The target was a bacterial CoA-binding domain-containing protein.

Target sequence: MVENRPAATIRPVYDTLWRMDRESEKIARILRRSQVIAVVGASPRPERPSYLVARYLIGQGFRVIPVRPRVSEVLGRRCYPRLEDIPGNVDIVDVFRRPEACPDVARSAAVIGAGALWLQQGIISDEAAEIAAAAGLDVVMDRCIKVAHREMAR

Starting binder sequence: RLEELKRRKREYDREYEEEMRRLRRQRRRNGGTSPEDLNAIKRAQMRHRIDVDDLEDEMEELQ

Predicted starting complex, target first:
Amino acid sequence: MVENRPAATIRPVYDTLWRMDRESEKIARILRRSQVIAVVGASPRPERPSYLVARYLIGQGFRVIPVRPRVSEVLGRRCYPRLEDIPGNVDIVDVFRRPEACPDVARSAAVIGAGALWLQQGIISDEAAEIAAAAGLDVVMDRCIKVAHREMAR
Amino acid sequence: RLEELKRRKREYDREYEEEMRRLRRQRRRNGGTSPEDLNAIKRAQMRHRIDVDDLEDEMEELQ
Repeated sequence: MVENRPAATIRPVYDTLWRMDRESEKIARILRRSQVIAVVGASPRPERPSYLVARYLIGQGFRVIPVRPRVSEVLGRRCYPRLEDIPGNVDIVDVFRRPEACPDVARSAAVIGAGALWLQQGIISDEAAEIAAAAGLDVVMDRCIKVAHREMAR
Repeated sequence: RLEELKRRKREYDREYEEEMRRLRRQRRRNGGTSPEDLNAIKRAQMRHRIDVDDLEDEMEELQ
């Protein structure tokens, strides 16, 4: 099905589907406009979710910047200890951190003027979302960016 | 310091075990085939993995 459905009215029986369509459109917009993705909580360990997602994003042509204290390199990319240390623009801050750490990450994302804050699958922080939204960032929570990208690219 | 992080990890593990028992009971009550129940289990597993990985990284950073 290639037809788009406008969100002109909200009906109770379709409320969940309507929200999912809007979220998918938001996600597609974010991914289409983005080139530079900072991966916060990056790891050099190949079995970690952050490593596997970062490797996928690199393979899809994104410029991936790993962020983690006391690590010099992940997947051949210079790793920065903090978001504020990254030279240049960041489109997406992709977060693999405990929910309790997410508000601080959101503050750093706001300070550097990132385009979006993305909390990976299993990570929900309403406080981080509020901080990012107040600073004008788009917010995605509880969603794997690799899965979202694959779904968009079909 | 390090001992506090280890205590937090034990607390996360305990909370995870309690949550998984609850979710598995609910899945059994619902016949074991509900997509919502399966998704809730997967979400809890991923959250726990993120929590533990993050704590392990923090402990490495202190050493």

Every structure and binding outcome described here was predicted by computation, and none was measured.

With D57H and E58D in place, the binder appeared in the predictions to bind far more weakly than the starting design. On the binder's second helix, Asp57 had formed salt bridges with the target's Arg48 and Arg68, and Glu58 with its Arg98. The variant could not be placed reliably on the target. Histidine removes a negative charge and aspartate shortens the reach of another, so either swap may have loosened the hold on these arginines.

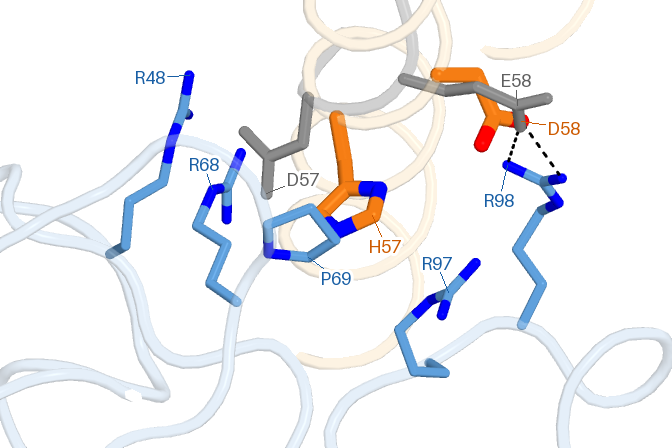
The D57H and E58D swaps near the target's Arg48, Arg68, Arg97 and Arg98, with old side chains in gray, new ones in orange and target residues in blue. In every panel, a dashed line is a polar contact in that particular model; some don't hold up in repeat predictions, and the text doesn't count them.

The E58R variant's predicted affinity sank below that of the starting design. The swap replaced the binder's acidic partner for the target's Arg98 with another positive charge, and no dependable binding arrangement emerged. In this sequence context, the salt bridge seemed to help secure the binder.

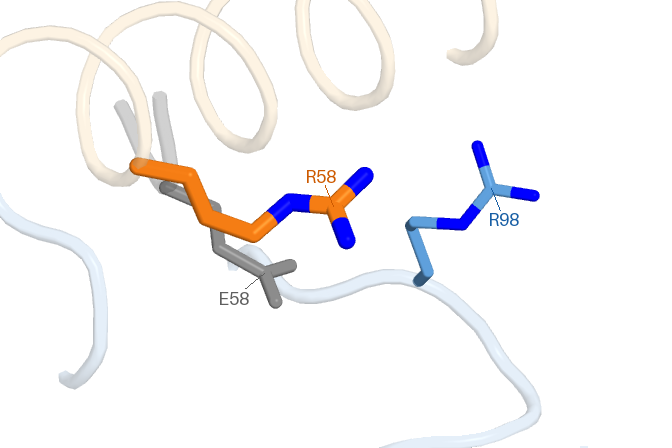
The E58R swap beside the target's Arg98.

When R10A was introduced, modelled binding stayed about the same, and the starting design was retained. Position 10, on the binder's first helix, made no lasting contact with the target as either arginine or alanine, so shortening it removed nothing from the interface.

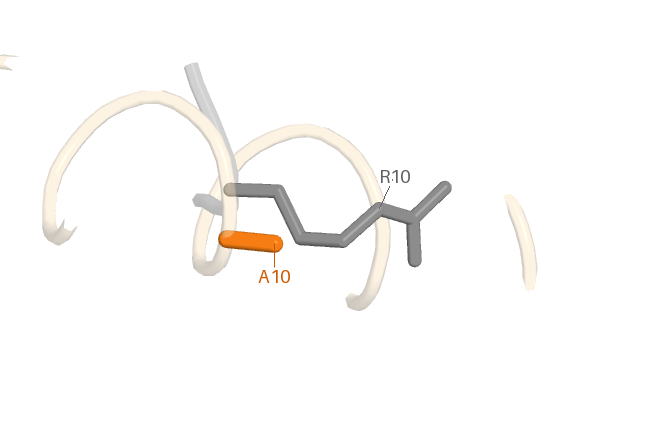
The R10A swap, with no target residue near enough to be drawn.

The model estimated that Y12L and D54A together diminished binding. The binder's Tyr12 had rested against the target's Arg98 and hydrogen-bonded to its Glu100. The binder's Asp54 had formed salt bridges with the target's Arg97 and Arg98 and a hydrogen bond to the Arg98 backbone. Neither leucine nor alanine has a side chain capable of these polar interactions, which may explain why the variant's placement was uncertain, although the two losses could not be separated.

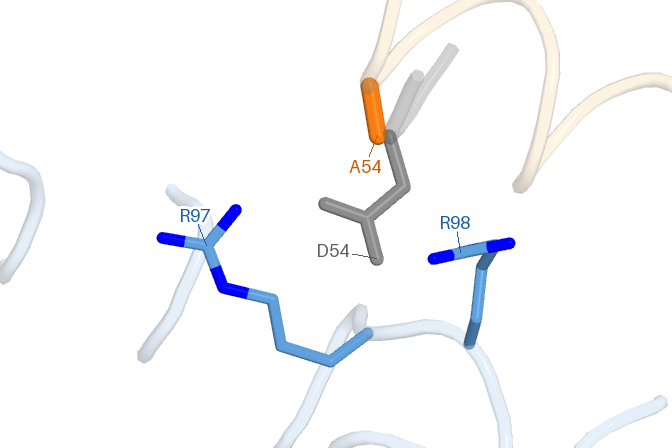
The D54A swap beside the target's Arg97 and Arg98.

Carrying E58N and E60K, the binder was predicted to fall far short of the starting design. Its Glu58 had paired with the target's Arg98, and its Glu60 with the target's Arg45 and Arg68. Neutralizing one acid and reversing the charge of the other presumably made the helix a poorer match for this basic surface, and the prediction did not settle on an orientation.

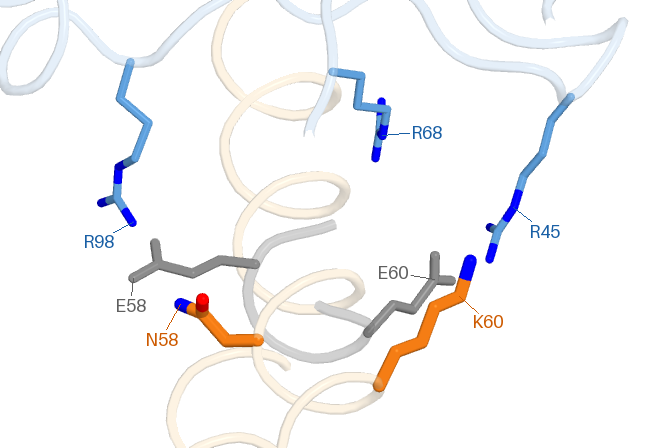
The E58N and E60K swaps with the target's Arg45, Arg68 and Arg98.

For the design combining E58F and Q63L, computed affinity dropped far below the starting level. Phenylalanine could not reproduce the salt bridge from the binder's Glu58 to the target's Arg98, while the binder's terminal Gln63 had held no persistent contact. Position 58 was thus the likelier cause, but the swaps were not tested apart and the modelled complex was unreliable.

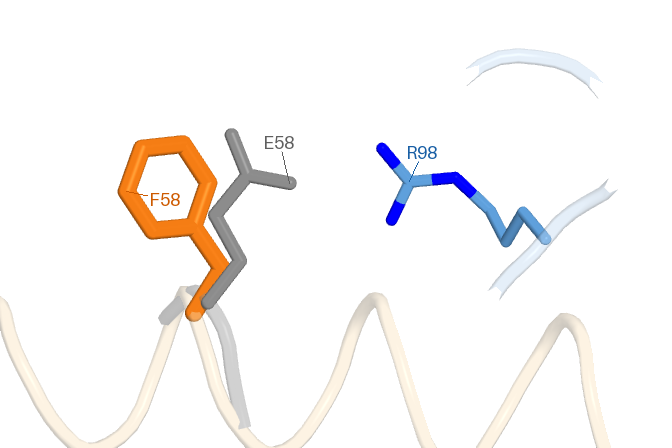
The E58F swap near the target's Arg98, with the variant laid onto the earlier design's pose.

Introducing D53W and E60W greatly weakened predicted binding. The binder's Asp53 had lain against the target's Arg48 in a salt bridge, and its Glu60 had engaged the target's Arg45 and Arg68. Tryptophan can stack against arginine, but no credible complex was obtained here, suggesting that bulky rings were a poor substitute for this pair of acids.

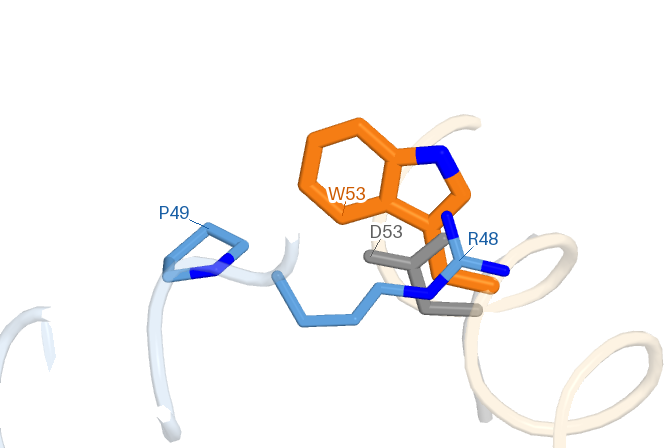
The D53W swap next to the target's Arg48 and Pro49.

By the model's estimate, Q26K left binding essentially unchanged. Neither glutamine nor lysine at this site on the binder's first helix engaged the target consistently, so the added charge had no evident partner. The starting sequence remained the best design so far.

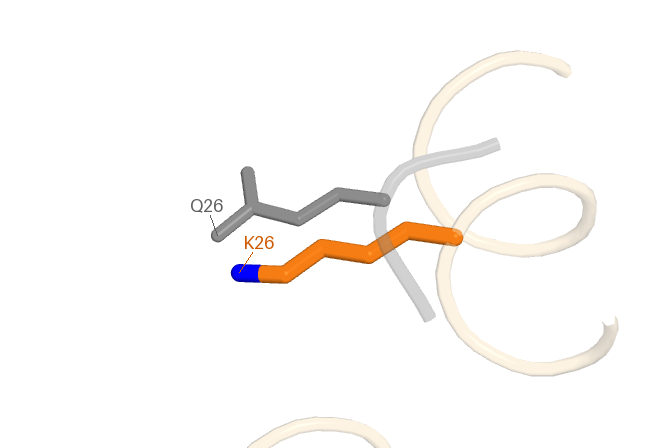
The Q26K swap, with no target residue within drawing distance.

With D51T in place, the binder was predicted to outbind the starting design by a wide margin. Asp51, on its second helix, had sat close to the target's Glu100, bringing negative charges together. Threonine removed that pairing and nestled against the target's Arg98, and relief of repulsion together with the new packing plausibly explained the gain. It came even though the binder's Tyr12 stopped packing against Arg98 and its Glu56 lost a salt bridge to the target's Arg48. The D51T variant became the best design so far and the basis for subsequent swaps.

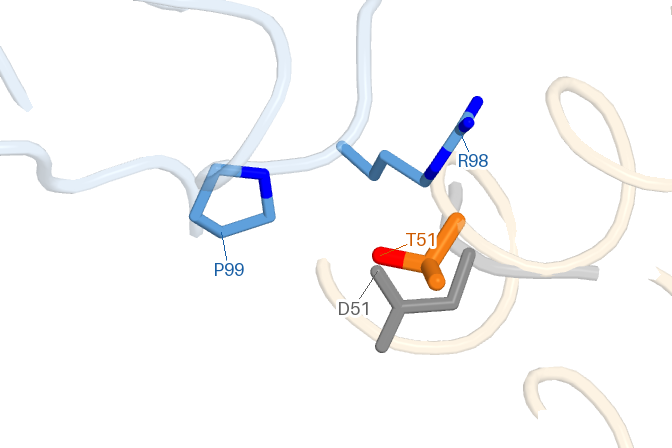
The D51T swap alongside the target's Arg98 and Pro99.

The I50L variant's modelled affinity fell far below that of the best design so far. The binder's Ile50 had fitted against the target's Phe96, Arg97 and Ile123. Leucine kept these neighbours and also reached Arg98, but the binder shifted. Its Arg8 and Tyr12 lost their bonds to the target's Glu100, and its Met46 left the target's Gln121. New salt bridges, from the binder's Arg47 to Glu100 and from its Glu61 to the target's Arg70, did not compensate. Since leucine and isoleucine differ only in branching, this hydrophobic site seemed sensitive to shape.

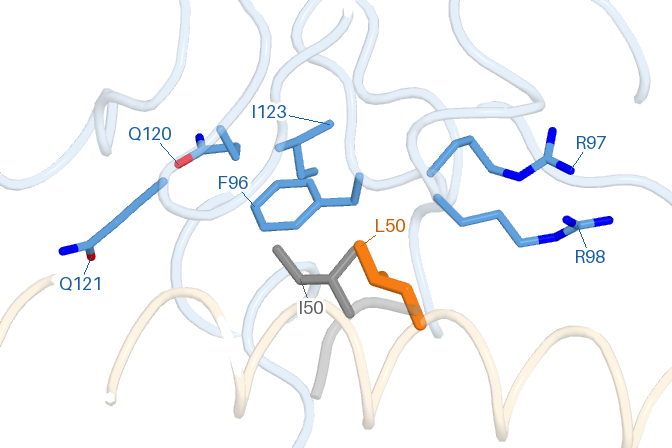
The I50L swap among the target's Phe96, Arg97, Arg98, Gln121 and Ile123.

When R49E and D53E were introduced, predicted binding weakened. Glutamate at binder position 49 still touched the target's Pro49 but lost the arginine's hydrogen bond to the backbone of the target's Glu47. The longer acid at binder position 53 kept its salt bridge to the target's Arg48 and also reached Ser43 and Arg68. Meanwhile, the binder's Asp57 lost Arg48, and its Glu61 lost its bonds to the target's Arg68 and Arg70. Glu53 may have competed with these acids, although the charge reversal at position 49 could equally have been responsible.

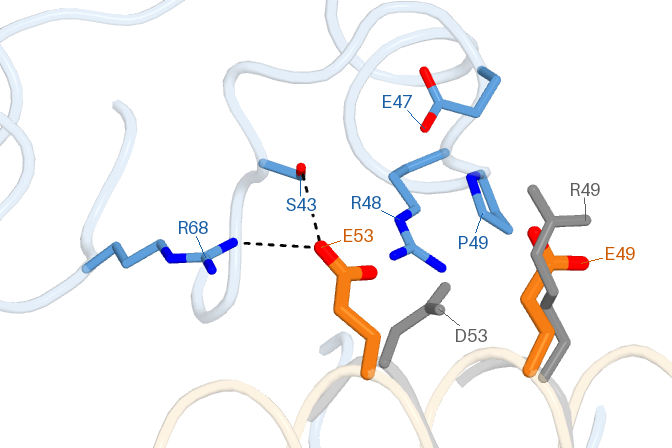
The R49E and D53E swaps with the target's Ser43, Glu47, Arg48, Pro49 and Arg68.

The model estimated that R43N and D54S sharply diminished binding. The binder's Arg43 had formed a salt bridge with the target's Asp142, whereas asparagine hydrogen-bonded to the target's Gln121 instead. Serine at binder position 54 stayed against the target's Arg97 and Arg98 and preserved the backbone hydrogen bond, but could not form the aspartate's salt bridges. The binder's Ile50 also lost touch with Arg97. Although its Glu56 and Glu61 gained salt bridges to the target's Arg48 and Arg97, respectively, these apparently could not replace the original charge pairs.

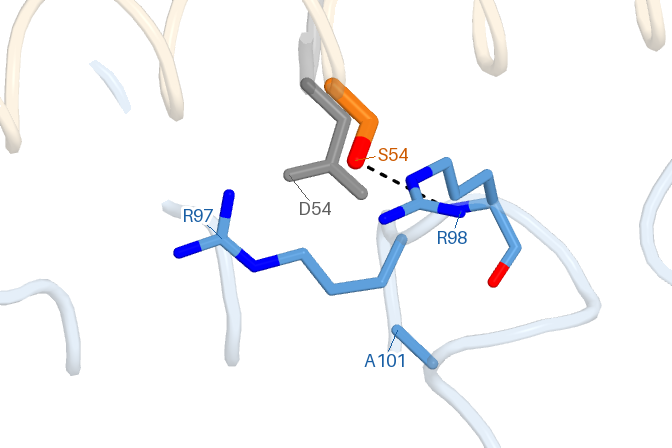
The D54S swap by the target's Arg97, Arg98 and Ala101.

With K42Y and R49D, the binder appeared in the model to be much weaker than the best design so far. Tyrosine at binder position 42 pressed against the target's Gln121, which lysine had only grazed. Aspartate at position 49 gave up the target's Glu47 and Pro49 for a salt bridge with its Arg48. The binder moved, separating its Arg8 and Tyr12 from the target's Glu100 and its Met46 from Gln121. Each new contact looked favorable locally, but one or both may have drawn the binder out of position.

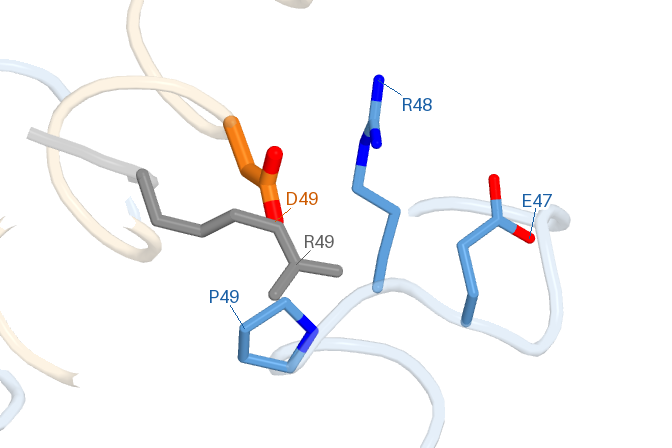
The R49D swap near the target's Glu47, Arg48 and Pro49.

The R49K variant's predicted affinity stayed level with the best design so far, and the swap was not kept. Lysine retained contact with the target's Pro49, although it lacked the hydrogen bond to the target's Glu47 backbone and lay near the like-charged Arg48. That bond therefore seemed dispensable when the binder kept a long, positive side chain here.

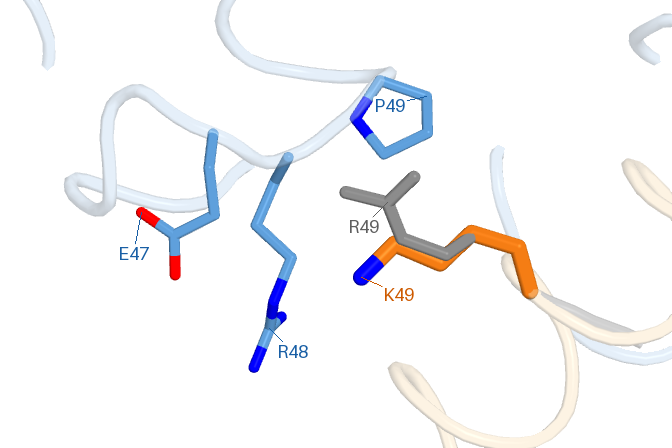
The R49K swap with the target's Glu47, Arg48 and Pro49.

When V52Q and E58R were introduced together, modelled binding improved. Binder position 52 had no stable target contact before or after. At position 58, salt bridges to the target's Arg97 and Arg98 gave way to a positive charge near those residues and Arg68, which would ordinarily be unfavorable. Elsewhere, the binder's Tyr12 regained its packing against Arg98, and its Glu56 recovered the salt bridge to the target's Arg48. These contacts may have helped, but the changes at the swapped sites did not explain the gain. E58R alone had lowered predicted binding in the starting sequence, so its effect may have depended on Thr51 or Gln52. Both swaps were carried forward with D51T as the best design so far.

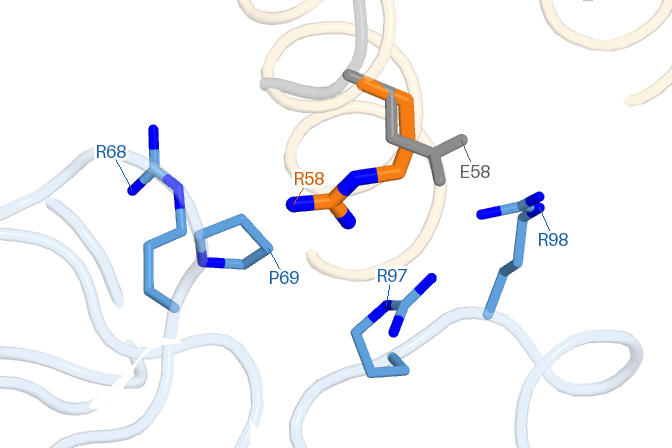
The E58R swap amid the target's Arg68, Pro69, Arg97 and Arg98.

According to the model, L38I made no appreciable difference to binding, and it was not adopted. This position on the binder's second helix had no regular contact with the target in either form. The binder's Tyr12 again ceased to lie against the target's Arg98, suggesting that this contact mattered little by itself.

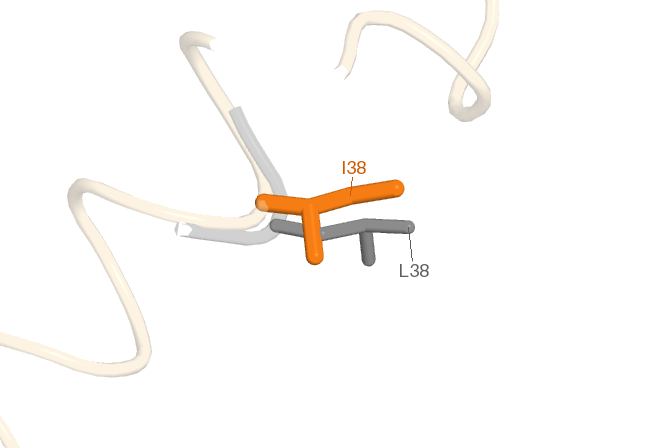
The L38I swap, with no target residue close enough to appear.

With K42E in place, the binder was predicted to match the best design so far, which was retained. Lysine and glutamate alike only brushed the target's Gln121, so reversing the charge at this edge of the interface seemed to be of little consequence.

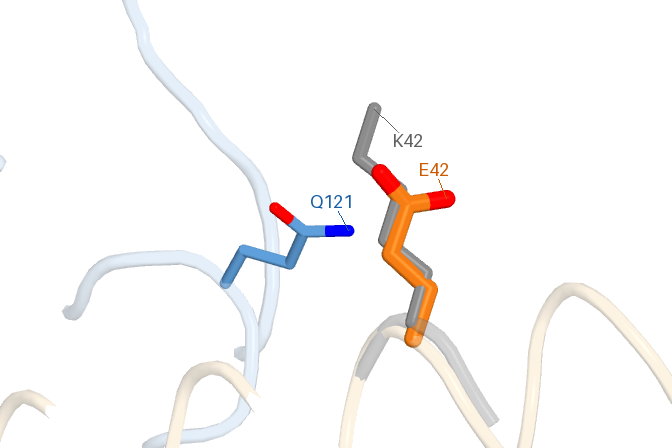
The K42E swap next to the target's Gln121.

The computed affinity of a Q26K variant, now built on the best design so far, again stayed about level. As before, neither side chain at this binder position maintained contact with the target, and the swap was set aside.

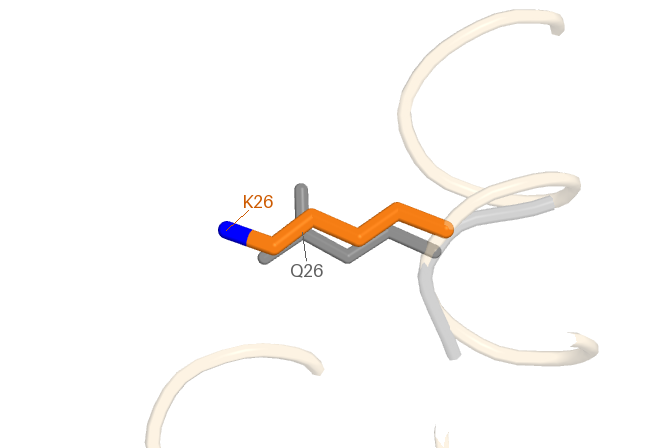
The Q26K swap, shown without target residues because none lies near enough.

Introducing R49N weakened predicted binding substantially. Asparagine still touched the target's Pro49, but hydrogen-bonded to its Arg48 instead of the Glu47 backbone. The binder shifted, bringing its Asn39 and Lys42 against the target's Gln121 while its Arg8 and Tyr12 lost the target's Glu100. The resemblance to the design containing R49D suggested that a short side chain here, by engaging Arg48, pulled the binder into a less favorable position.

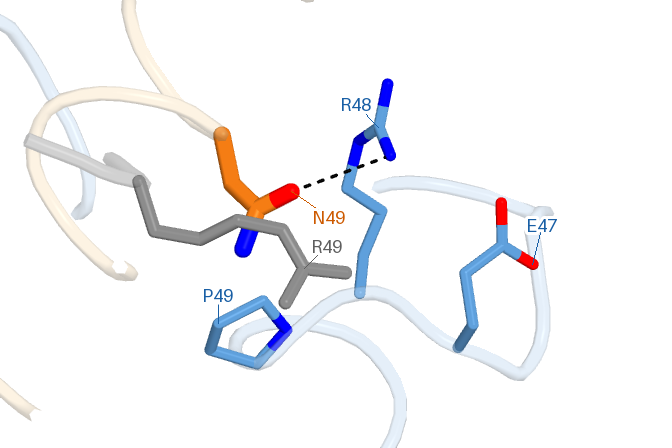
The R49N swap beside the target's Glu47, Arg48 and Pro49.

The best design overall carried D51T, V52Q and E58R. It was predicted to bind far better than the starting design, with a confidently modelled interface.

Final binder sequence: RLEELKRRKREYDREYEEEMRRLRRQRRRNGGTSPEDLNAIKRAQMRHRITQDDLEDRMEELQ

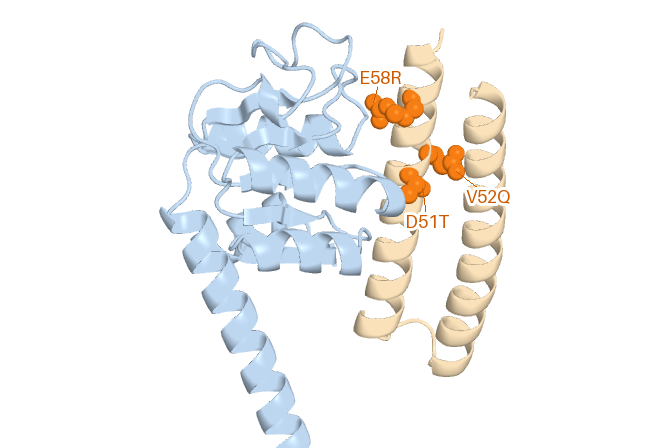
The final complex, with the target in pale blue, the binder in pale orange and the side chains that differ from the start as orange spheres.

Overall, the predictions favored a binder whose second helix presents acids to the target's arginine-rich loops. The binder's Asp54 paired with the target's Arg97 and Arg98, while its Asp53, Glu56, Asp57, Glu60 and Glu61 collectively served Arg45, Arg48 and Arg68. Designs that replaced Asp53, Asp54, Asp57 or Glu60 fared worse, although each also carried another swap. Negative charge was not favored everywhere: binder position 51, near the target's Glu100, did much better with small, neutral threonine. Position 58 depended on context, with arginine favored only alongside Thr51 and Gln52.

The predictions also favored isoleucine at binder position 50, against the target's Phe96 and Ile123, and a long, basic residue at position 49, against the target's Pro49. The binder's Arg43 and Met46 engaged the target's Asp142 and Gln121, respectively, and its Arg8 and Tyr12 tied the first helix to Glu100. Binder positions 10, 26, 38 and 42 tolerated the single swaps tried there. The choices to avoid, on this computed evidence, were an acid at position 51, leucine at 50, short or acidic residues at 49, and new local contacts gained at the cost of the first helix's hold on the target's Glu100.